The binder, a nanobody, covers a patch of strands and adjoining loops on a DUF5666 domain-containing protein from Roseovarius.

Target sequence: MFRGTILYFSDDGGVAHIWCAKAGNPLFRARASDFPDLWPDLRVGMVVTVVGSTGTDEAQTVVTLEIAPQDEG

Starting nanobody: QVQLQESGGGLVQAGGSLRLSCVASGRFSRIDNAVWFRQAPGKERKFVAAILGSATYYAESVKGRFTISRDNAKNTVHLQMNSLKPEDTAVYYCHSRDGGTSEWYWGKGTQVTVSS

In silico complex, binder last:
Amino acid sequence: MFRGTILYFSDDGGVAHIWCAKAGNPLFRARASDFPDLWPDLRVGMVVTVVGSTGTDEAQTVVTLEIAPQDEG
Amino acid sequence: QVQLQESGGGLVQAGGSLRLSCVASGRFSRIDNAVWFRQAPGKERKFVAAILGSATYYAESVKGRFTISRDNAKNTVHLQMNSLKPEDTAVYYCHSRDGGTSEWYWGKGTQVTVSS
Repeated sequence: MFRGTILYFSDDGGVAHIWCAKAGNPLFRARASDFPDLWPDLRVGMVVTVVGSTGTDEAQTVVTLEIAPQDEG
Repeated sequence: QVQLQESGGGLVQAGGSLRLSCVASGRFSRIDNAVWFRQAPGKERKFVAAILGSATYYAESVKGRFTISRDNAKNTVHLQMNSLKPEDTAVYYCHSRDGGTSEWYWGKGTQVTVSS
């Protein structure tokens, strides 16, 4: 799993683009439909913990998303 | 200790330009990646631009006016801001991750004020 920062949301608000601490610096995509209970709490600049889809280093879809402790910053 | 320090902010008339810098110090091995955010009083933080490896990304509201770049020799990331508008008025924050420690850092911000 990786820590990442939410950079921006798609125009319709249904996708969050997350810069993850991974080689190649991919933007991971989290979908609102996958995290309906968490979604209202997400904000630009928030640090999160991310698990991407299994089986590739190039996975760009988030399958697990948790808000990291915000008292660090 | 690792720190990020923004500079280059100030007061400028609409249509003017500013160049922001973000410098890493301490044990920060190098800035490979950086993001600029901005926040106006009473508003939520907004994405401005990112340089992630060789890729650059821009918020639609700044595309074509702002350019993010990296100077590896000086361990510095720059944000060139041209054709500034009053709507660009905000505190601008640099955000980066140290590749060696995987720790995330924020700068303290630099004020940009664009007068009409």

The patch includes target Thr5, Leu7, Tyr8 and Trp19 on strands, and a loop from Ala21 to Pro26. Numbering is sequential along each chain and follows no antibody scheme. All structures and outcomes are computed predictions, untested by experiment. Each trial alters the working design, the best so far, and only mutations that improve it are carried forward.

## Trial 1

N33G+A50V+L52H replaces binder Asn33, which contacts target Trp19 and Asn25; Ala50, which grazes target Leu7; and Leu52, which rests on target Trp19 and Leu27. The variant should bind less avidly than the starting design. Val50 reaches target Leu7 and Trp19, and His52 hydrogen-bonds to the target's Ala21 backbone, but Gly33 makes no lasting contact, a loss that may outweigh those gains.

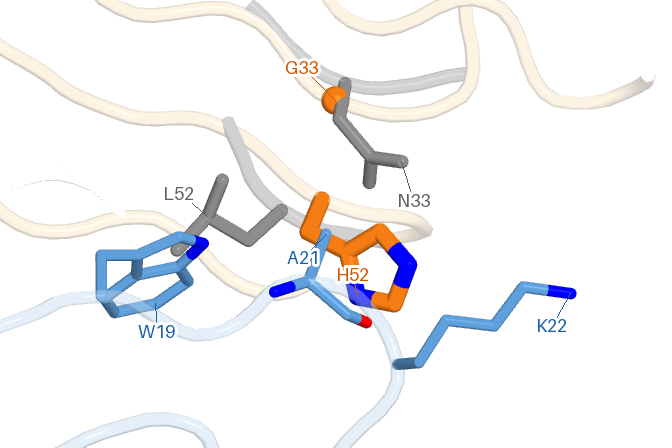
L52H and N33G near target Trp19, Ala21 and Lys22 (blue), with old side chains (gray) overlaid on the pose of the new (orange). These views use one predicted model apiece and draw its polar contacts as dashes; the description keeps to bonds found in a majority of the models.

## Trial 2

L52F enlarges the binder leucine lying on target Trp19 and Leu27. In a word, the prediction is better, and L52F is kept. The pose shifts: Phe52 meets target Trp19, Ala21, Lys22, Ala23 and Pro26, while binder Asn33 hydrogen-bonds to target Trp19 and the Cys20 backbone. The ring plausibly helps by bridging strand and loop.

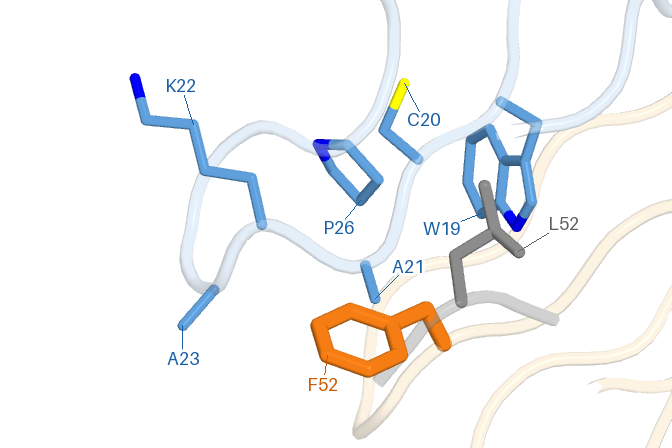
L52F near target Trp19, Ala21 and Pro26, with the old binder overlaid on the new pose.

## Trial 3

A55F+E103R changes binder Ala55, against target Pro26, and Glu103, salt-bridged to target Arg3. The pair likely makes a tighter binder and joins the working design. Phe55 covers target Trp19, Gly24 and Pro26, whereas Arg103 only grazes target Arg3. Added aromatic packing is the likelier cause, though neither mutation is tested alone.

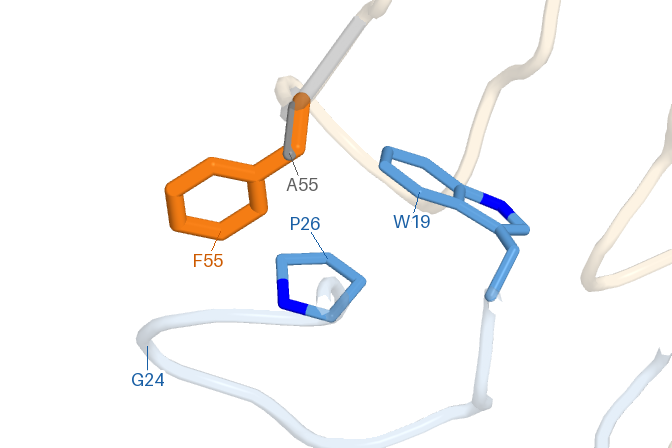
A55F beside target Trp19, Gly24 and Pro26.

## Trial 4

N33Y+Y57K replaces binder Asn33, hydrogen-bonded to target Trp19 and Cys20, and Tyr57, which lies across target Leu7, Tyr8, Trp19 and Leu27. This set is predicted to underperform the working design. Tyr33 contacts target Thr5, Trp19, Cys20 and Ala21. Lys57 preserves a hydrogen bond to target Tyr8 but leaves both leucines, which may contribute to the decline.

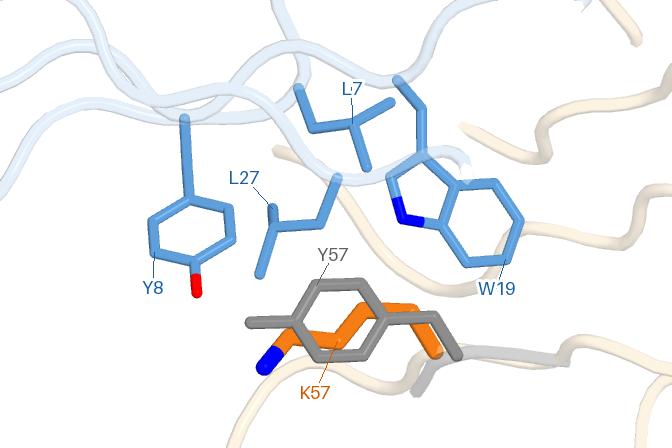
Y57K beside target Leu7, Tyr8, Trp19 and Leu27.

## Trial 5

W104R+Y105W alters binder Trp104, on target Arg3, Gly4, Thr5 and Val47, and Tyr105, on target Asp71. Here, modelled binding gets far worse. Arg104 retains the same partners, Trp105 scarcely reaches target Asp71, and binder Asn33 loses both hydrogen bonds. Placing a positive charge beside target Arg3 may be costly, but the two mutations cannot be separated.

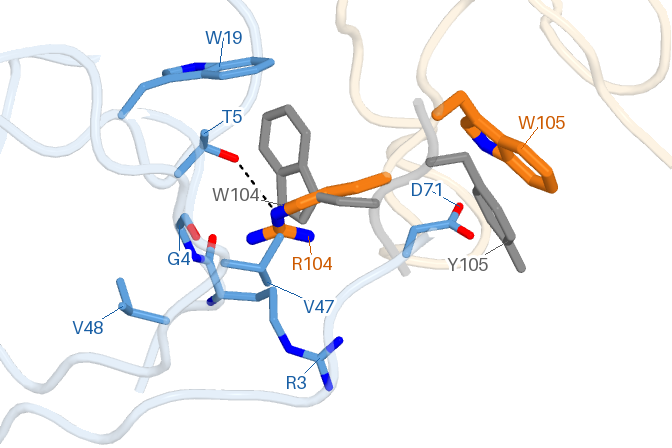
W104R and Y105W near target Arg3, Thr5, Val47 and Asp71.

## Trial 6

F52R removes the binder ring touching target Trp19, Ala21, Lys22 and Pro26. Modelled in complex, the variant seems a weaker binder. Arg52 hydrogen-bonds to the target's Lys22 backbone but misses Ala21, and binder Asn33 loses its bond to target Cys20. With these neighbours, arginine apparently fits the loop less well.

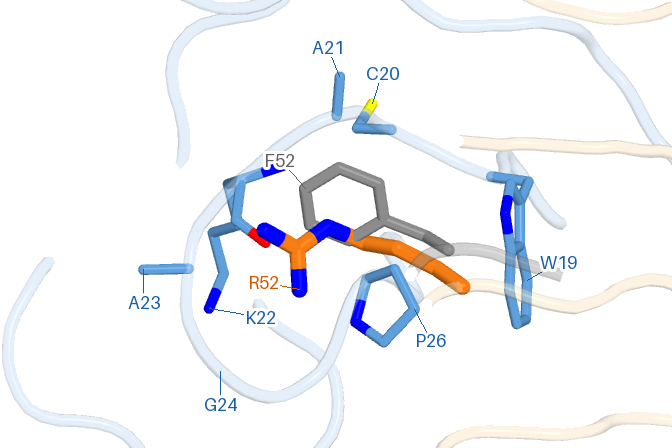
F52R beside target Trp19, Ala21, Lys22 and Pro26.

## Trial 7

N33Y alone replaces the binder asparagine bonded to target Trp19 and Cys20. The variant should bind far less avidly than the working design. Tyr33 lies against target Trp19, Cys20 and Ala21 and hydrogen-bonds to the Lys22 backbone, while binder Trp104 loses target Gly4. The larger ring may be poorly accommodated in this setting.

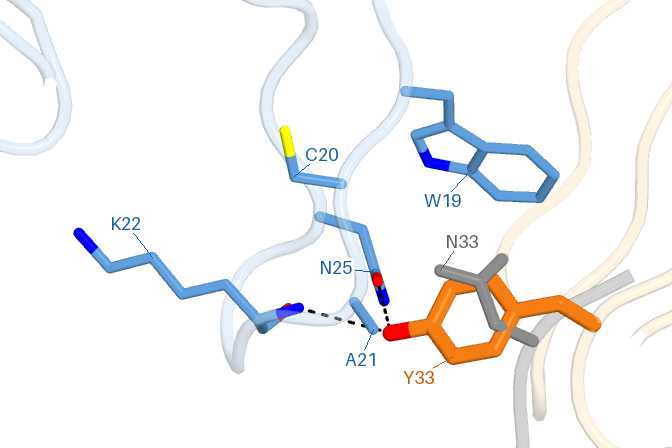
N33Y beside target Trp19, Cys20, Ala21 and Lys22.

## Trial 8

A34S+F52R+S102G changes binder Phe52, on target Trp19 and the loop, along with Ala34 and Ser102, which graze target Trp19 and Arg3 respectively. The predicted result, in a word, is worse. Ser34 and Gly102 hardly engage the target, and Arg52 repeats its contacts from trial 6, suggesting the same weakness.

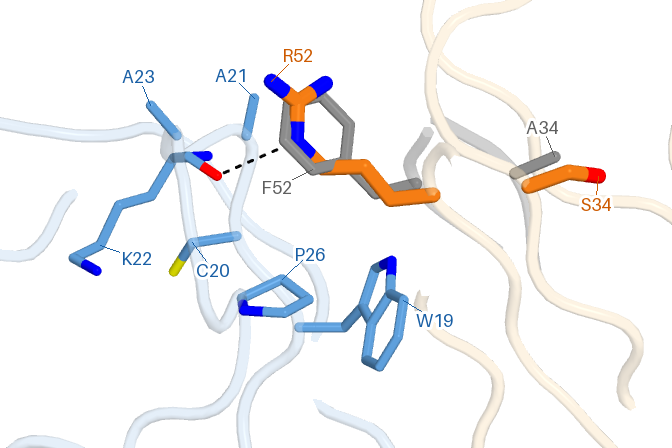
F52R and A34S near target Trp19, Lys22 and Pro26.

## Trial 9

Y57K alone removes the binder tyrosine spanning target Leu7, Tyr8, Trp19 and Leu27. It likely makes a far looser binder. No reliable pose emerges, but a flexible, charged chain is presumably a poor cover for this largely hydrophobic surface. The contacts do not explain why pairing it with N33Y in trial 4 costs less.

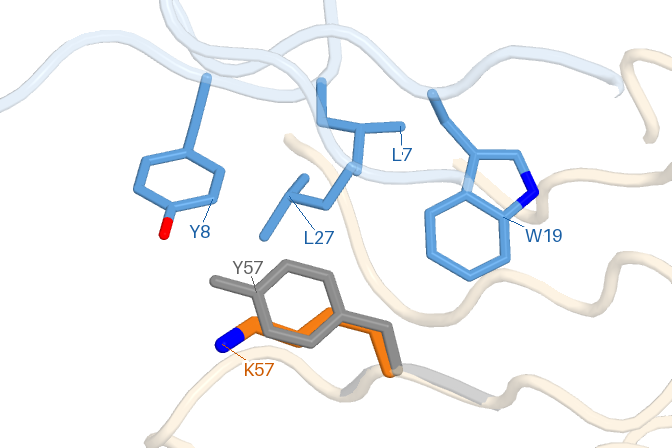
Y57K, overlaid on the earlier pose, near target Leu7, Tyr8, Trp19 and Leu27.

## Trial 10

V35F+F55V+R103S alters binder Val35, on target Thr5, Leu7 and Trp19; Phe55, on target Trp19, Gly24 and Pro26; and Arg103, which brushes target Arg3. The set is predicted to underperform the working design by a wide margin. Its placement is uncertain, so crowding at binder position 35 and lost packing at 55 remain conjectures.

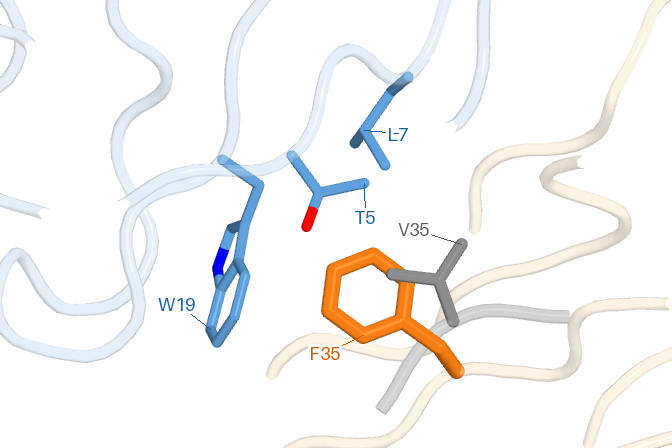
V35F beside target Thr5, Leu7 and Trp19.

## Trial 11

A50F+F55Y+Y57W enlarges three binder residues that all touch target Trp19. With these mutations, predicted binding gets far worse. The complex cannot be modelled with confidence; the combined bulk may overfill the space around that tryptophan.

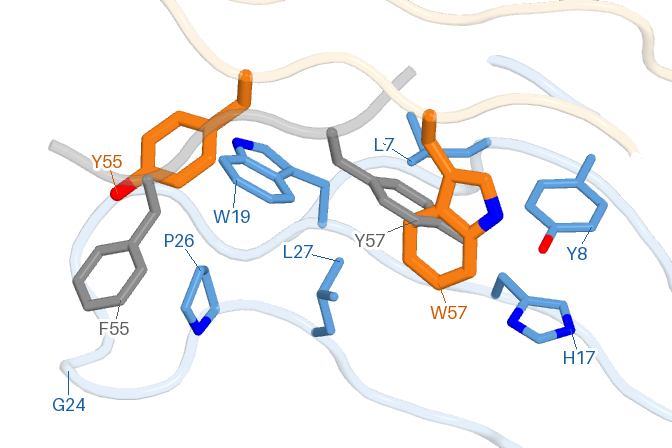
Y57W and F55Y near target Tyr8, Trp19, Pro26 and Leu27.

## Trial 12

N33Y+F52R+W104S replaces binder Asn33, bonded to target Trp19 and Cys20; Phe52, on target Trp19 and the loop; and Trp104, on target Arg3, Gly4, Thr5 and Val47. The modelled variant appears to be a stronger binder and becomes the working design.

Tyr33 now reaches target Gly4 and Thr5 as well as Trp19, Cys20 and Ala21, hydrogen-bonding to Thr5 at both backbone and side chain. Arg52 covers target Trp19, Ala21, Lys22 and Pro26 and bonds to the Lys22 backbone. The backbones of binder Ile51 and Ser104 bond to target Trp19 and Asp71, respectively.

Both N33Y and F52R fare worse alone, so their effects depend on context. Shrinking binder residue 104 plausibly frees target Gly4 and Thr5 for the tyrosine, although W104S is not tested by itself.

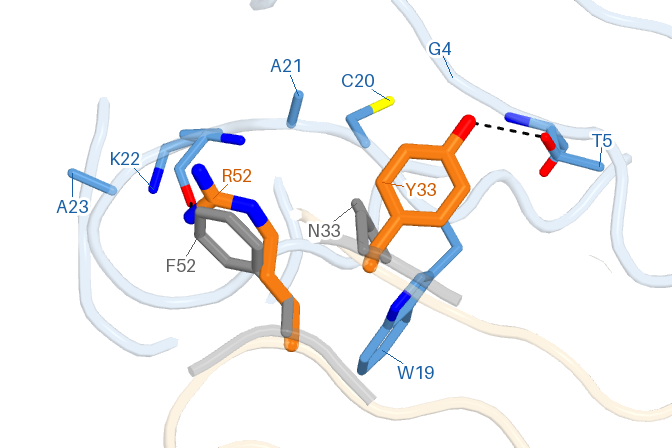
F52R and N33Y near target Gly4, Thr5, Trp19 and Lys22.

## Trial 13

R103L replaces the binder arginine now resting on target Asp71. The variant should bind about as avidly as the working design, which stays unchanged. Leu103 touches target Glu72 and Gly73 instead, suggesting that contacts along this chain end are interchangeable.

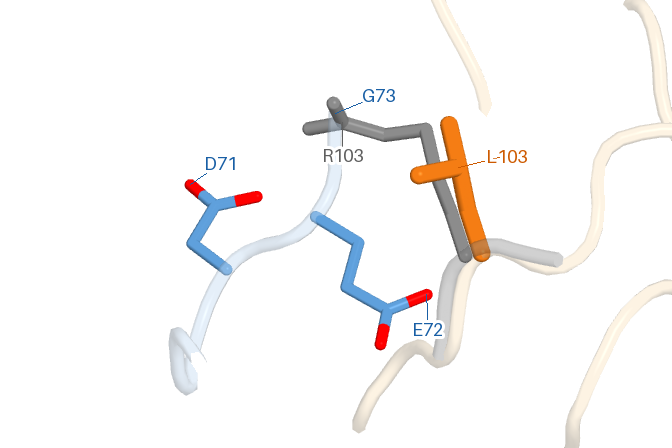
R103L beside target Asp71, Glu72 and Gly73.

## Trial 14

Y33L+S54G+F55A shrinks binder Tyr33, which links target Thr5 and Trp19; Ser54, which has no stable partner; and Phe55, on target Trp19 and Gly24 to Pro26. In short, the prediction is far worse. There is no dependable pose, but losing two aromatic contacts is a plausible cause.

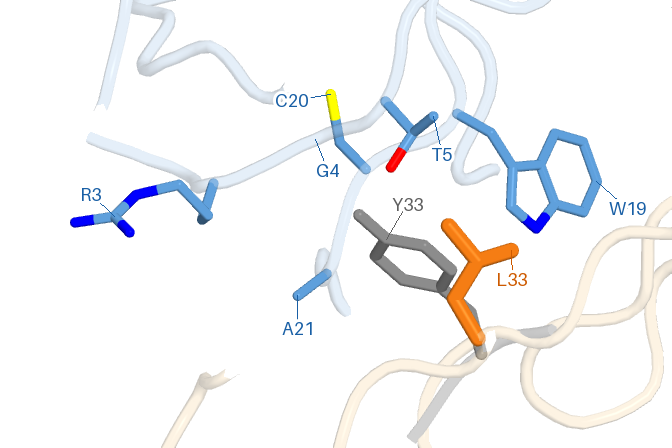
Y33L, overlaid on the earlier pose, near target Gly4, Thr5 and Trp19.

## Trial 15

A34T+S104L changes binder Ala34, which grazes target Trp19, and Ser104, bonded through its backbone to target Asp71. The binder is likely neither tighter nor looser, and the pair is set aside. Thr34 makes no lasting contact. Leu104 meets target Arg3 and Val47 while binder Tyr33 loses target Gly4, perhaps an even trade.

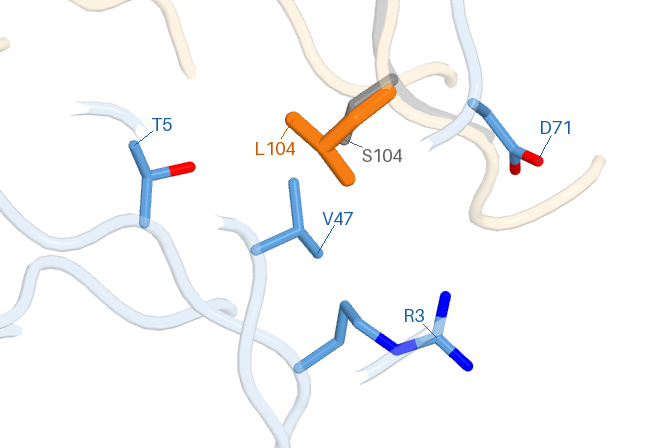
S104L near target Arg3, Thr5, Val47 and Asp71.

## Trial 16

R52E reverses the charge of the binder residue on target Trp19, Ala21, Lys22 and Pro26. Here, computed binding gets far worse. Glu52 hydrogen-bonds to target Trp19 and the Lys22 backbone but no longer packs against Lys22 or Pro26, and binder Ile51 loses its bond. Poorer loop coverage may be responsible; a new salt bridge from binder Asp32 to target Lys22 does not compensate.

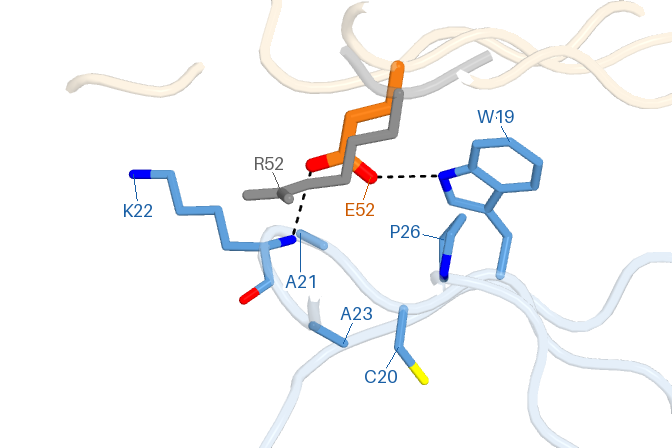
R52E beside target Trp19, Ala21, Lys22 and Pro26.

## Trial 17

Y33V+S102A replaces binder Tyr33, spanning target Thr5 and Trp19, and Ser102, which brushes target Arg3. As modelled, the variant seems a far weaker binder. It has no trustworthy pose. Valine can supply neither the reach nor the hydroxyl of tyrosine, making Y33V the likelier cause, though it is not isolated.

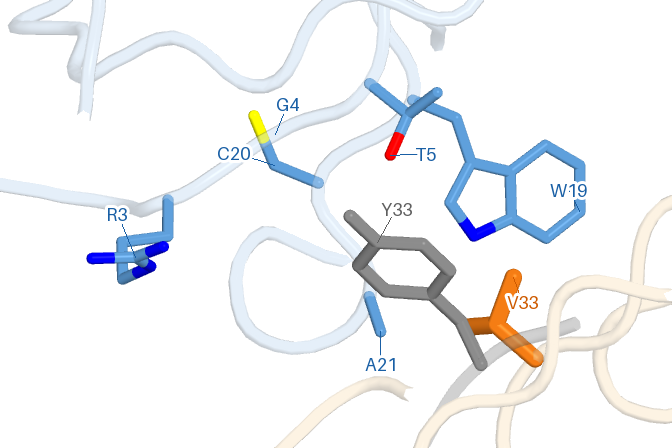
Y33V, overlaid on the earlier pose, near target Gly4, Thr5 and Trp19.

## What the target favors

The best design comes from trial 12. It carries N33Y+F52R+A55F+E103R+W104S and is predicted to bind far better than the start, with a confidently modelled interface.

Final sequence: QVQLQESGGGLVQAGGSLRLSCVASGRFSRIDYAVWFRQAPGKERKFVAAIRGSFTYYAESVKGRFTISRDNAKNTVHLQMNSLKPEDTAVYYCHSRDGGTSRSYWGKGTQVTVSS

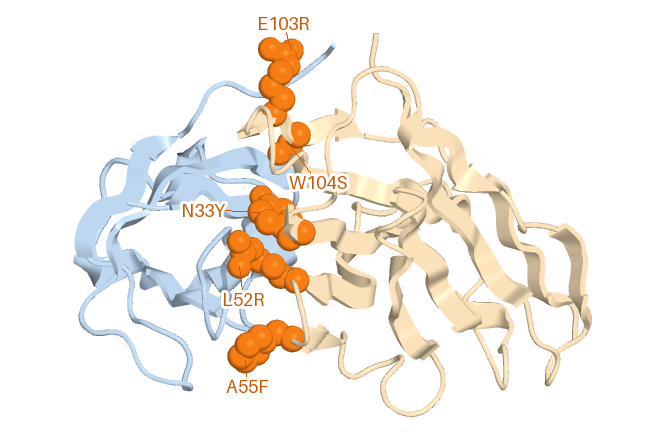
The final complex, with the target pale blue, the binder pale orange and side chains that differ from the start as orange spheres.

The predictions favor a binder that surrounds target Trp19 with aromatic residues: Tyr33 hydrogen-bonding to target Thr5, Phe55 against the loop, and Tyr57 over target Leu7, Tyr8 and Leu27. Binder position 52 prefers a side chain large enough to span target Trp19 and Pro26. Phenylalanine does better there alongside binder Asn33 and Trp104, while arginine succeeds only in the company of Tyr33 and a smaller residue at 104. Binder framework residues Phe37, Phe47 and Trp106 complete the footprint, and position 103 tolerates arginine or leucine.

The predictions disfavor lysine at binder position 57, glutamate at 52, and tyrosine at 33 while Trp104 remains. Less certainly, since the evidence comes from combined mutations, they also disfavor glycine or aliphatic residues at 33, small residues at 55, arginine at 104, and further bulk at 35, 50 or 57.